The site on this bacterial PIN domain nuclease posed a mixed chemical problem: a binder had to cover a largely helical patch of aromatic and leucine side chains while also accommodating the arginine, glutamine and aspartates beside it. Variants of an antibody Fv were compared at this site, each against the best design so far, termed the parent. All structures and effects on binding were computed, not measured, with each outcome reflecting how a predictive model rated the interface.

Target sequence: MGEVRYLLDTHTFLWWAFDSPELSKRARSLIADRGNQIFVSSASGWEICTKFRLGRLPDARLLVQDLAGWIQKAGLSELKIGLEHAQRAGLFEQPHRDPFDRMIAAQSLVEGMPVIGKDEALAAFGVRLVW

Starting Fv: VH: EVQLVQSGAEVKKPGASVKVSCEASGYTFTDYEMNWVRQATGQGPEWMGWMYLKSDLTGYAQKFQGRVTLTGDTSISTAYMELSSLRSEDTAVYYCARVEPTFRGLPHIPFGLWGRGTLVTVSS VL: DIVMTQSPSILSASVGDRVTITCRASQTIKNRLAWYQQKPAEAPKLLIYKASTLQSGVPSRFSGSGSGTEFTLTISSLQPDDFGIYYCQQSMGDEINFGQGTKVEIK

A model of the two together, with the target as the first chain:
């Protein structure tokens, strides 16, 4: 059996961490399946901590205290940002200005990982979305 | 055996400061967020702030911003709350309380472990 | 800043009674609510979090319900050990607020 790897977008990661009803049944099943390897981008970590500092994500208070520890405890893997990811993210022609979304899209394409997420804006970059 | 042991009662004059200690035992002190909550007689609890020493993070309730300072000493597993410019309305029991989070419960801030409280009396 | 208002302020009941305490938030707090019991001269004790999740070691006669702005704590069959003051607590946003308390007196 081949490895099945998925990248969470930032909202999906937060909805999983928060046990939110916003998470679809399919997304929940994929993340909970121990046969899958589920990644969280370093870009999501940057986005979460930035929004928390700015007062836009107060719910992340406990999460930002030890983001690496929580990712490990959840059985998730960090997807580190490499130069190829950064080059792809910077070169997208699409007018989308959110650097975190551009990075997640770039990482998905470079690594060949579908994104678990419902944000159709990511699909505009050619990302395969699963929800 | 898991417990929070607080320093003894204090009597202070208006304008003074007080520093209450909270020593953790039976668990890894730096793995958990510590909070401070006070309660005046006959009133509901009033949250003062939080600290997480592993990442050197703190947050203060707006009401106490500028008067409260939360610190800790990881070598002795002890948290401190210092309240300055004391007034008679600061007379209360001061508690340390540990948050008991799980990954799937992260937006919730339940206080599952409390110290026994430290009475601070402010009188002229 | 979210005002948490409890009712009733004082509740007298007999052993075996079903007791219901209400907590109302001044704005939605989703399910970000915890309930505490406090006995005289003691620290509060966590009973329920996530509005309805029972803390480990708390008797099953305690239950919570509600979401948004209105929440209830129910004691299905009041016991002598349930005397005390009950507080709700919200954790929406970056502030934490408690209710003013509901005193439960046992006849």
């Amino acid at each position: 059996m081949g490895e099945v790897r998925y990248l969470l977008d930032t909202h999906t990661f937060l909805w999983w961490a928060f046990d939110s009803p916003e998470l679809s049944k399919r997304a929940r099943s994929l993340i909970a399946d121990r046969g899958n390897q589920i990644f969280v981008s370093s870009a999501s970590g940057w986005e979460i901590c930035t929004k928390f500092r700015l007062g836009r994500l107060p719910d992340a208070r406990l999460l930002v205290q030890d983001l690496a520890g929580w990712i490990q405890k959840a059985g998730l893997s960090e997807l580190k940002i490499g130069l190829e990811h950064a080059q792809r993210a910077g070169l997208f022609e699409q007018p989308h200005r959110d650097p975190f979304d551009r990075m997640i899209a770039a990482q998905s394409l470079v690594e060949g990982m579908p994104v678990i997420g419902k944000d159709e804006a990511l699909a505009a970059f050619g990302v395969r979305l699963v929800w | 055996e898991v417990q929070l042991v607080q320093s003894g009662a204090e009597v202070k004059k208006p304008g003074a400061s007080v520093k209450v200690s909270c020593e953790a035992s039976g668990y890894t002190f730096t793995d958990y967020e510590m909070n401070w909550v006070r309660q005046a007689t006959g009133q509901g609890p009033e949250w003062m702030g939080w600290m997480y020493l592993k990442s050197d993070l703190t947050g203060y309730a707006q009401k106490f911003q500028g008067r409260v300072t939360l610190t800790g000493d990881t070598s002795i597993s002890t948290a401190y709350m210092e309240l300055s410019s004391l007034r008679s309305e600061d007379t209360a029991v001061y508690y340390c309380a540990r948050v008991e989070p799980t990954f799937r419960g992260l937006p919730h801030i339940p206080f599952g472990l409390w110290g026994r409280g430290t009475l601070v009396t402010v009188s002229s | 800043d979210i005002v948490m208002t409890q009712s009733p302020s004082i509740l007298s009941a007999s052993v075996g009674d079903r007791v219901t305490i209400t907590c109302r938030a001044s704005q939605t707090i989703k399910n970000r609510l915890a309930w505490y019991q406090q006995k005289p001269a003691e620290a509060p004790k966590l009973l329920i979090y996530k509005a309805s999740t029972l803390q480990s070691g708390v008797p099953s006669r305690f239950s919570g319900s509600g979401s948004g702005t209105e929440f209830t704590l129910t004691i299905s069959s009041l016991q002598p050990d349930d005397f005390g003051i009950y507080y709700c607590q919200q954790s929406m946003g970056d502030e934490i607020n408690f209710g003013q308390g509901t005193k439960v007196e046992i006849k």

Residues were numbered sequentially along each chain, not by an antibody scheme. In the starting model, the third heavy-chain loop covered the hydrophobic patch, the first and second met target Arg61 and Gln65, and light-chain Arg32 paired with target Asp59.

Heavy-chain Pro101Gly/light-chain Ile96Leu was predicted to diminish binding greatly. In the parent, Pro101 rested against target Leu62 and Trp70, and Ile96 grazed target Arg61. The variant could not be placed reliably. Glycine may have removed nonpolar contact and loosened the loop, although its effect was not separated from that of the leucine.

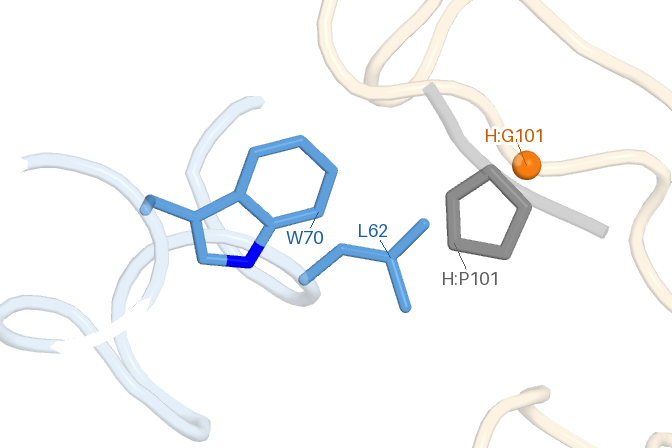
Heavy-chain Pro101Gly beside target Leu62 and Trp70, with the old side chain in gray, the new in orange and target residues in blue. The close-ups each come from a single predicted structure, whose polar contacts are dashed; the text follows the consensus of the predictions, so the two can differ.

Heavy-chain Gly105Glu/light-chain Gly93Ile was predicted to be neutral, and the parent was kept. Glu105 gained a marginal contact with target Ala17, while Ile93 lost the glycine's faint contacts with target Pro58 and Asp59. Both positions appeared peripheral enough to accept these larger side chains.

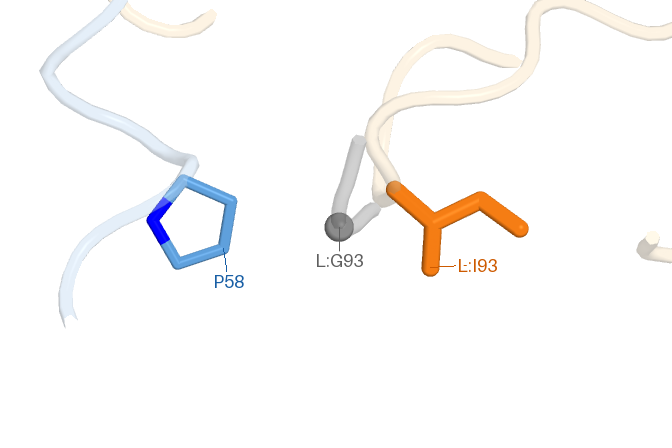
Light-chain Gly93Ile near target Pro58.

With heavy-chain Leu57Pro/Ile109Phe, predicted affinity fell sharply. Leu57 had lain against target Gln65, and Ile109 against target Arg61 and Leu62; no dependable binding geometry emerged for the variant. Proline could have distorted the second heavy-chain loop, or the phenyl ring could have crowded a space suited to isoleucine.

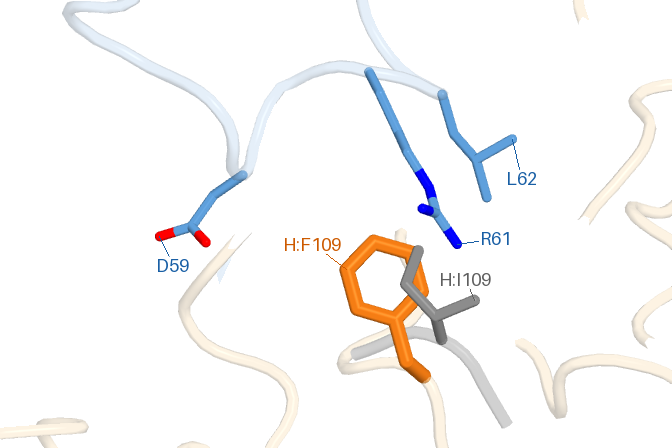
Heavy-chain Ile109Phe with target Asp59, Arg61 and Leu62.

Heavy-chain Glu33Asp/Pro107Gly was predicted to boost binding and became the parent. The shorter Asp33 kept the salt bridge to target Arg61 and the hydrogen bond to target Gln65, but no longer leaned on target Leu62. Gly107 only brushed target Phe18 and Asp59, against which the proline had packed. These reduced contacts did not explain the gain; a better-seated carboxylate or a less constrained loop were both possible.

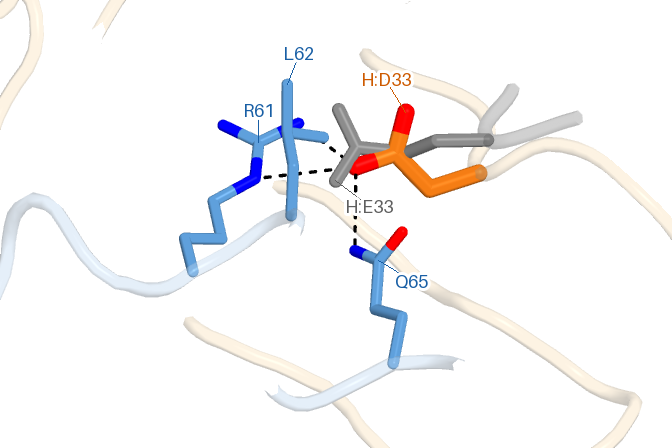
Heavy-chain Glu33Asp with target Arg61, Leu62 and Gln65.

With heavy-chain Arg104His/light-chain Asp94Tyr, computed binding went up, and both substitutions were carried forward. His104 retained the hydrogen bond to the target Trp16 backbone and the packing against target Trp16 and Asp19. It gave up a salt bridge to Asp19 and a main-chain hydrogen bond to target Ala17, but also removed a positive charge from the vicinity of target Arg28. Relief of that repulsion by the mostly neutral histidine may have outweighed the losses. Tyr94, like the aspartate, merely skimmed target Pro58, though a contribution from it could not be excluded.

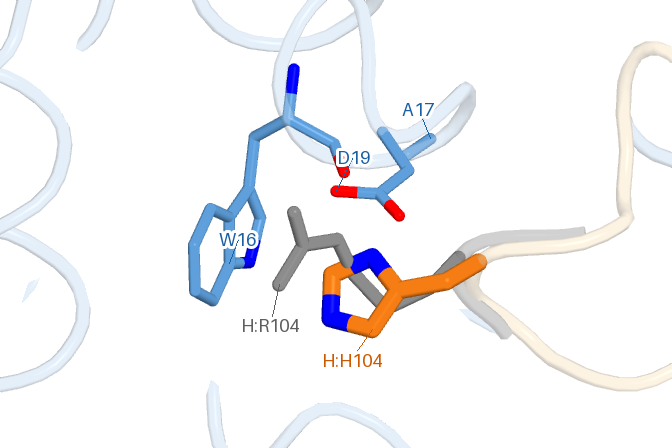
Heavy-chain Arg104His with target Trp16, Ala17 and Asp19.

Heavy-chain Tyr52Asn/Gly107Arg was strongly disfavored by the calculation, which left the complex poorly defined. Tyr52 had lain against target Gln65, a contact that the smaller asparagine might not reach. Arginine could in principle have paired with target Asp59, but its bulk may have fitted badly beside target Phe18.

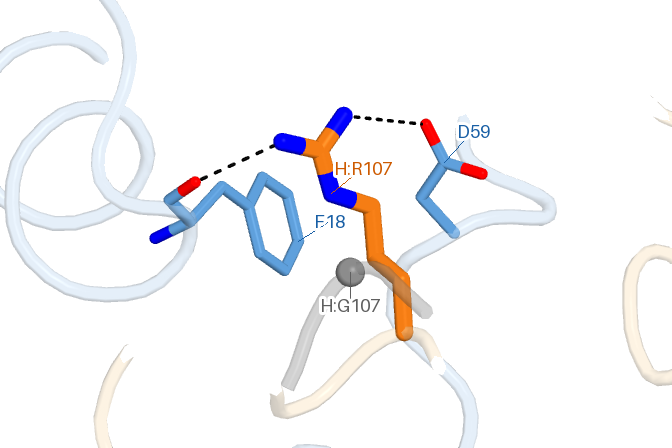
Heavy-chain Gly107Arg near target Phe18 and Asp59.

Heavy-chain Pro101Phe/light-chain Ser91Gln was predicted to be highly deleterious. Phe101 still contacted target Leu62 and Trp70, whereas Gln91 lost the serine's slight contact with target Asp59. Elsewhere, heavy-chain Ile109 ceased to pack against target Leu62, and heavy-chain Lys54 gained a salt bridge to target Asp66. The larger side chains may have shifted the interface at a cost that the new ion pair did not repay.

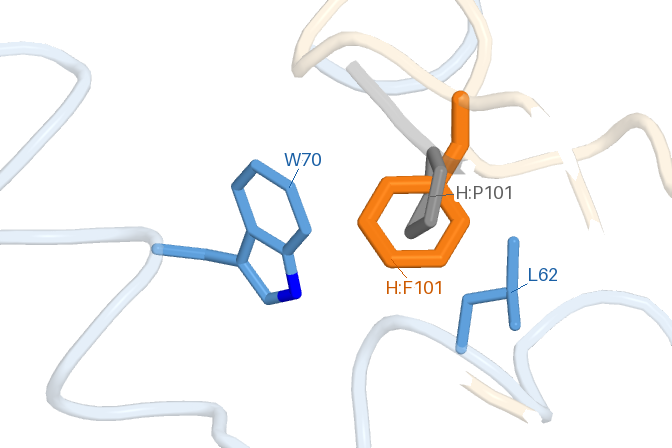
Heavy-chain Pro101Phe with target Leu62 and Trp70.

Heavy-chain Pro101Gln/Thr102Glu left predicted affinity about the same and was not retained. Gln101 kept the contact with target Trp70 but not that with target Leu62, and Glu102, like threonine, only grazed Trp70. Proline was therefore not indispensable at position 101, at least alongside Glu102.

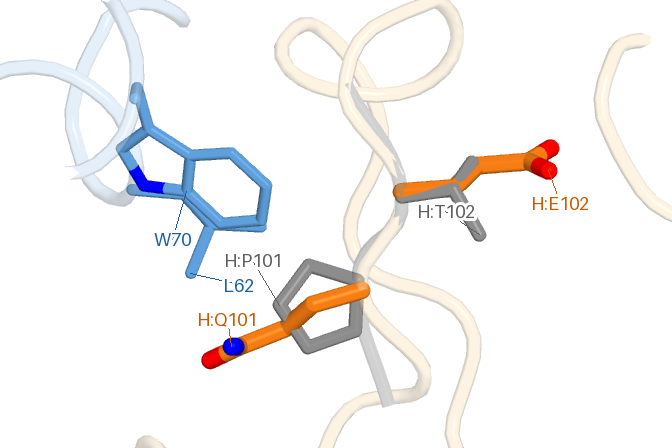
Heavy-chain Pro101Gln/Thr102Glu with target Leu62 and Trp70.

For heavy-chain Ser55Gly/light-chain Ile96Phe, computed binding went down steeply. Ser55 had hydrogen-bonded to the backbone of target Gln65, and Ile96 had sat at the edge of target Arg61. The variant's placement was uncertain, leaving loss of the serine hydroxyl and crowding near the arginine as two plausible causes.

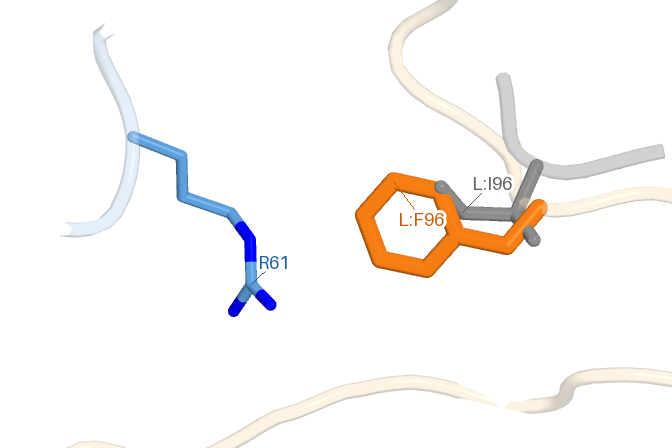
Light-chain Ile96Phe near target Arg61.

Heavy-chain His104Arg/Gly107Pro was predicted to diminish binding markedly, and no trustworthy complex was obtained. These reversions may have restored the repulsion from target Arg28 and stiffened the loop beside target Phe18 and Asp59. Both residues had been accommodated in the starting design, so their cost may also have depended on heavy-chain Asp33 or light-chain Tyr94.

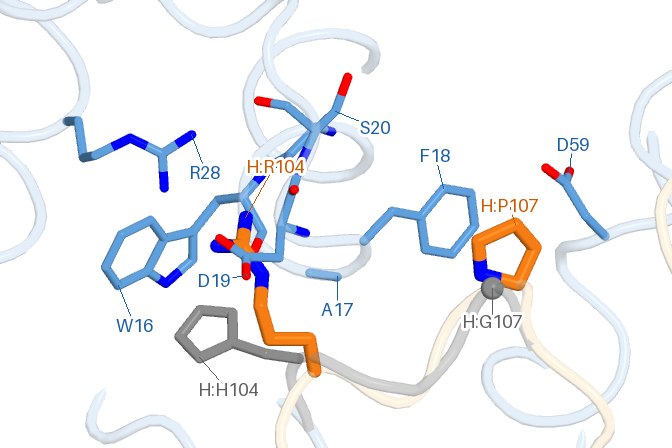
Heavy-chain His104Arg/Gly107Pro laid onto the parent's pose, with target residues including Trp16, Phe18, Asp19, Arg28 and Asp59.

Predicted affinity for heavy-chain His104Leu/light-chain Ile96Glu fell far below that of the parent. Leucine lacked the polar ring that histidine had set against target Trp16 and Asp19. Glutamate might have attracted target Arg61, but burying a charge in place of isoleucine could have been costly. Without a settled model of the variant, neither idea could be checked.

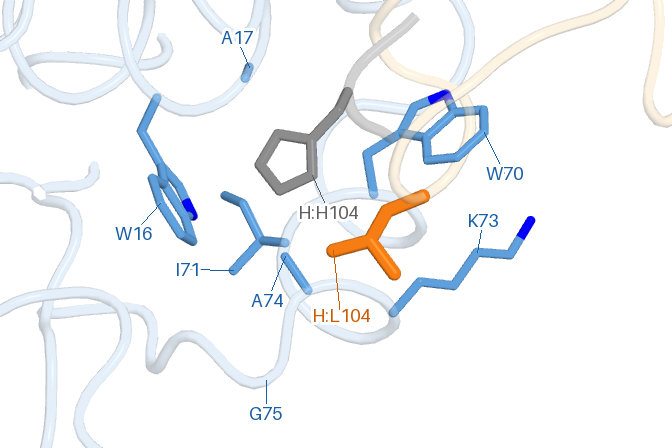
Heavy-chain His104Leu laid onto the parent's pose, with target residues including Trp16, Ala17, Trp70 and Ala74.

Light-chain Arg32Glu/Gly93Arg was heavily disfavored by the calculation and yielded no reliable binding mode. Arg32 had formed a salt bridge with target Asp59, so the charge reversal probably turned attraction into repulsion. Arginine at position 93, where glycine had lightly touched target Pro58, evidently did not compensate and may have added to the cost.

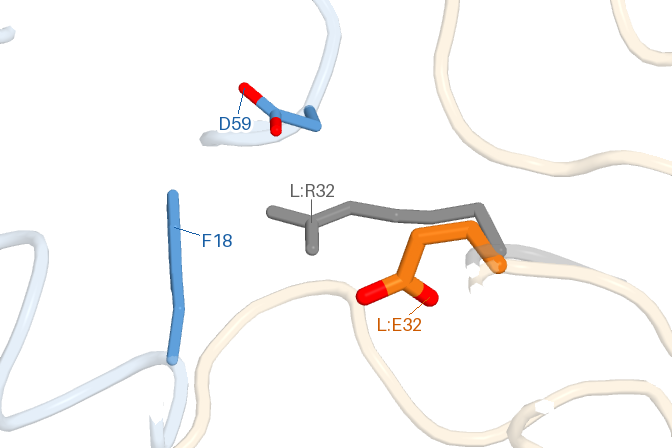
Light-chain Arg32Glu laid onto the parent's pose, near target Phe18 and Asp59.

Heavy-chain Thr102Pro/light-chain Gly93Ala was predicted to be severely deleterious, with the Fv's position left unresolved. The parent's slight contacts, Thr102 with target Trp70 and Gly93 with target Pro58, did not explain this. Because the bulkier Ile93 had been tolerated in an earlier background, a backbone restriction from proline seemed the likelier cause.

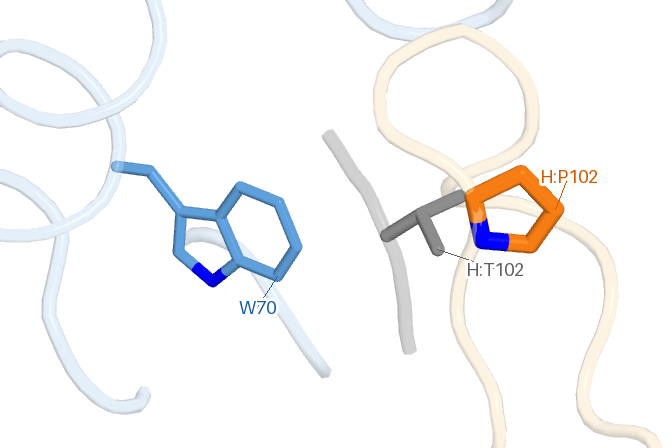
Heavy-chain Thr102Pro near target Trp70.

With heavy-chain Asp33Glu/Tyr52Glu, computed binding went down greatly, and the model found no convincing arrangement. Asp33 had engaged target Arg61 and Gln65, but so had Glu33 in the starting design. Suspicion thus fell more on Glu52, which removed an aromatic contact with target Gln65 and may have brought negative charge close to target Asp66.

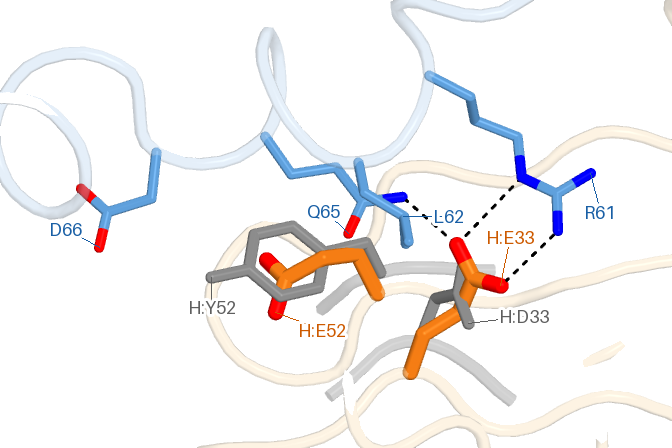
Heavy-chain Asp33Glu/Tyr52Glu with target Arg61, Leu62, Gln65 and Asp66.

The best design overall carried heavy-chain Glu33Asp/Arg104His/Pro107Gly and light-chain Asp94Tyr. It was predicted to bind far better than the starting Fv, and its interface was modelled with moderate confidence.

Final Fv: VH: EVQLVQSGAEVKKPGASVKVSCEASGYTFTDYDMNWVRQATGQGPEWMGWMYLKSDLTGYAQKFQGRVTLTGDTSISTAYMELSSLRSEDTAVYYCARVEPTFHGLGHIPFGLWGRGTLVTVSS VL: DIVMTQSPSILSASVGDRVTITCRASQTIKNRLAWYQQKPAEAPKLLIYKASTLQSGVPSRFSGSGSGTEFTLTISSLQPDDFGIYYCQQSMGYEINFGQGTKVEIK

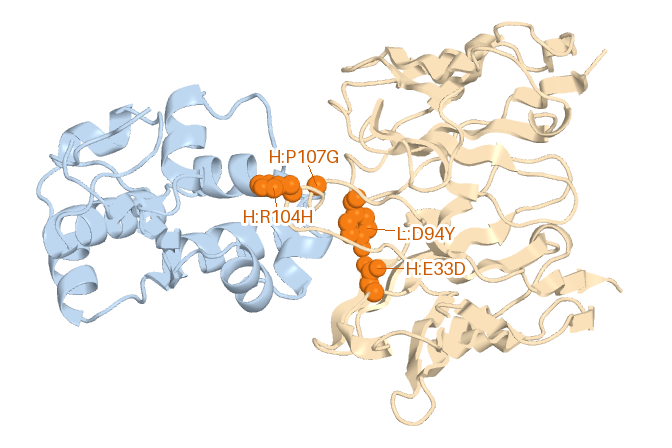
The final complex, with the target in pale blue, the binder in pale orange and side chains that differ from the start as orange spheres.

Taken together, the predictions favored a binder with a nonpolar third heavy-chain loop and closely matched polar partners around it. Heavy-chain Phe103 covered target Phe13, Trp16, Ala17, Trp70 and Ala74, while heavy-chain Pro101, Leu106 and Ile109 gathered around target Leu62. Target Arg61 was met by the heavy-chain Asp33 carboxylate, Asn35 amide and Trp50 ring, and target Gln65 by heavy-chain Asp33, Trp50, Tyr52, Ser55 and Leu57. Of these, Asn35, Trp50, Phe103 and Leu106 were never varied, so their roles rested on modelled contacts alone. The calculation also favored a cation at light-chain position 32 opposite target Asp59 and, in the heavy chain, a mostly neutral polar ring at 104 and glycine at 107.

Disfavored variants included those with proline at heavy-chain 57 or 102, glycine at heavy-chain 55 or 101, phenylalanine at heavy-chain 101 or 109, an acid at light-chain 32, or any tested replacement of heavy-chain Tyr52 or light-chain Ile96. Because substitutions were always made in pairs, each single-position preference remained an inference.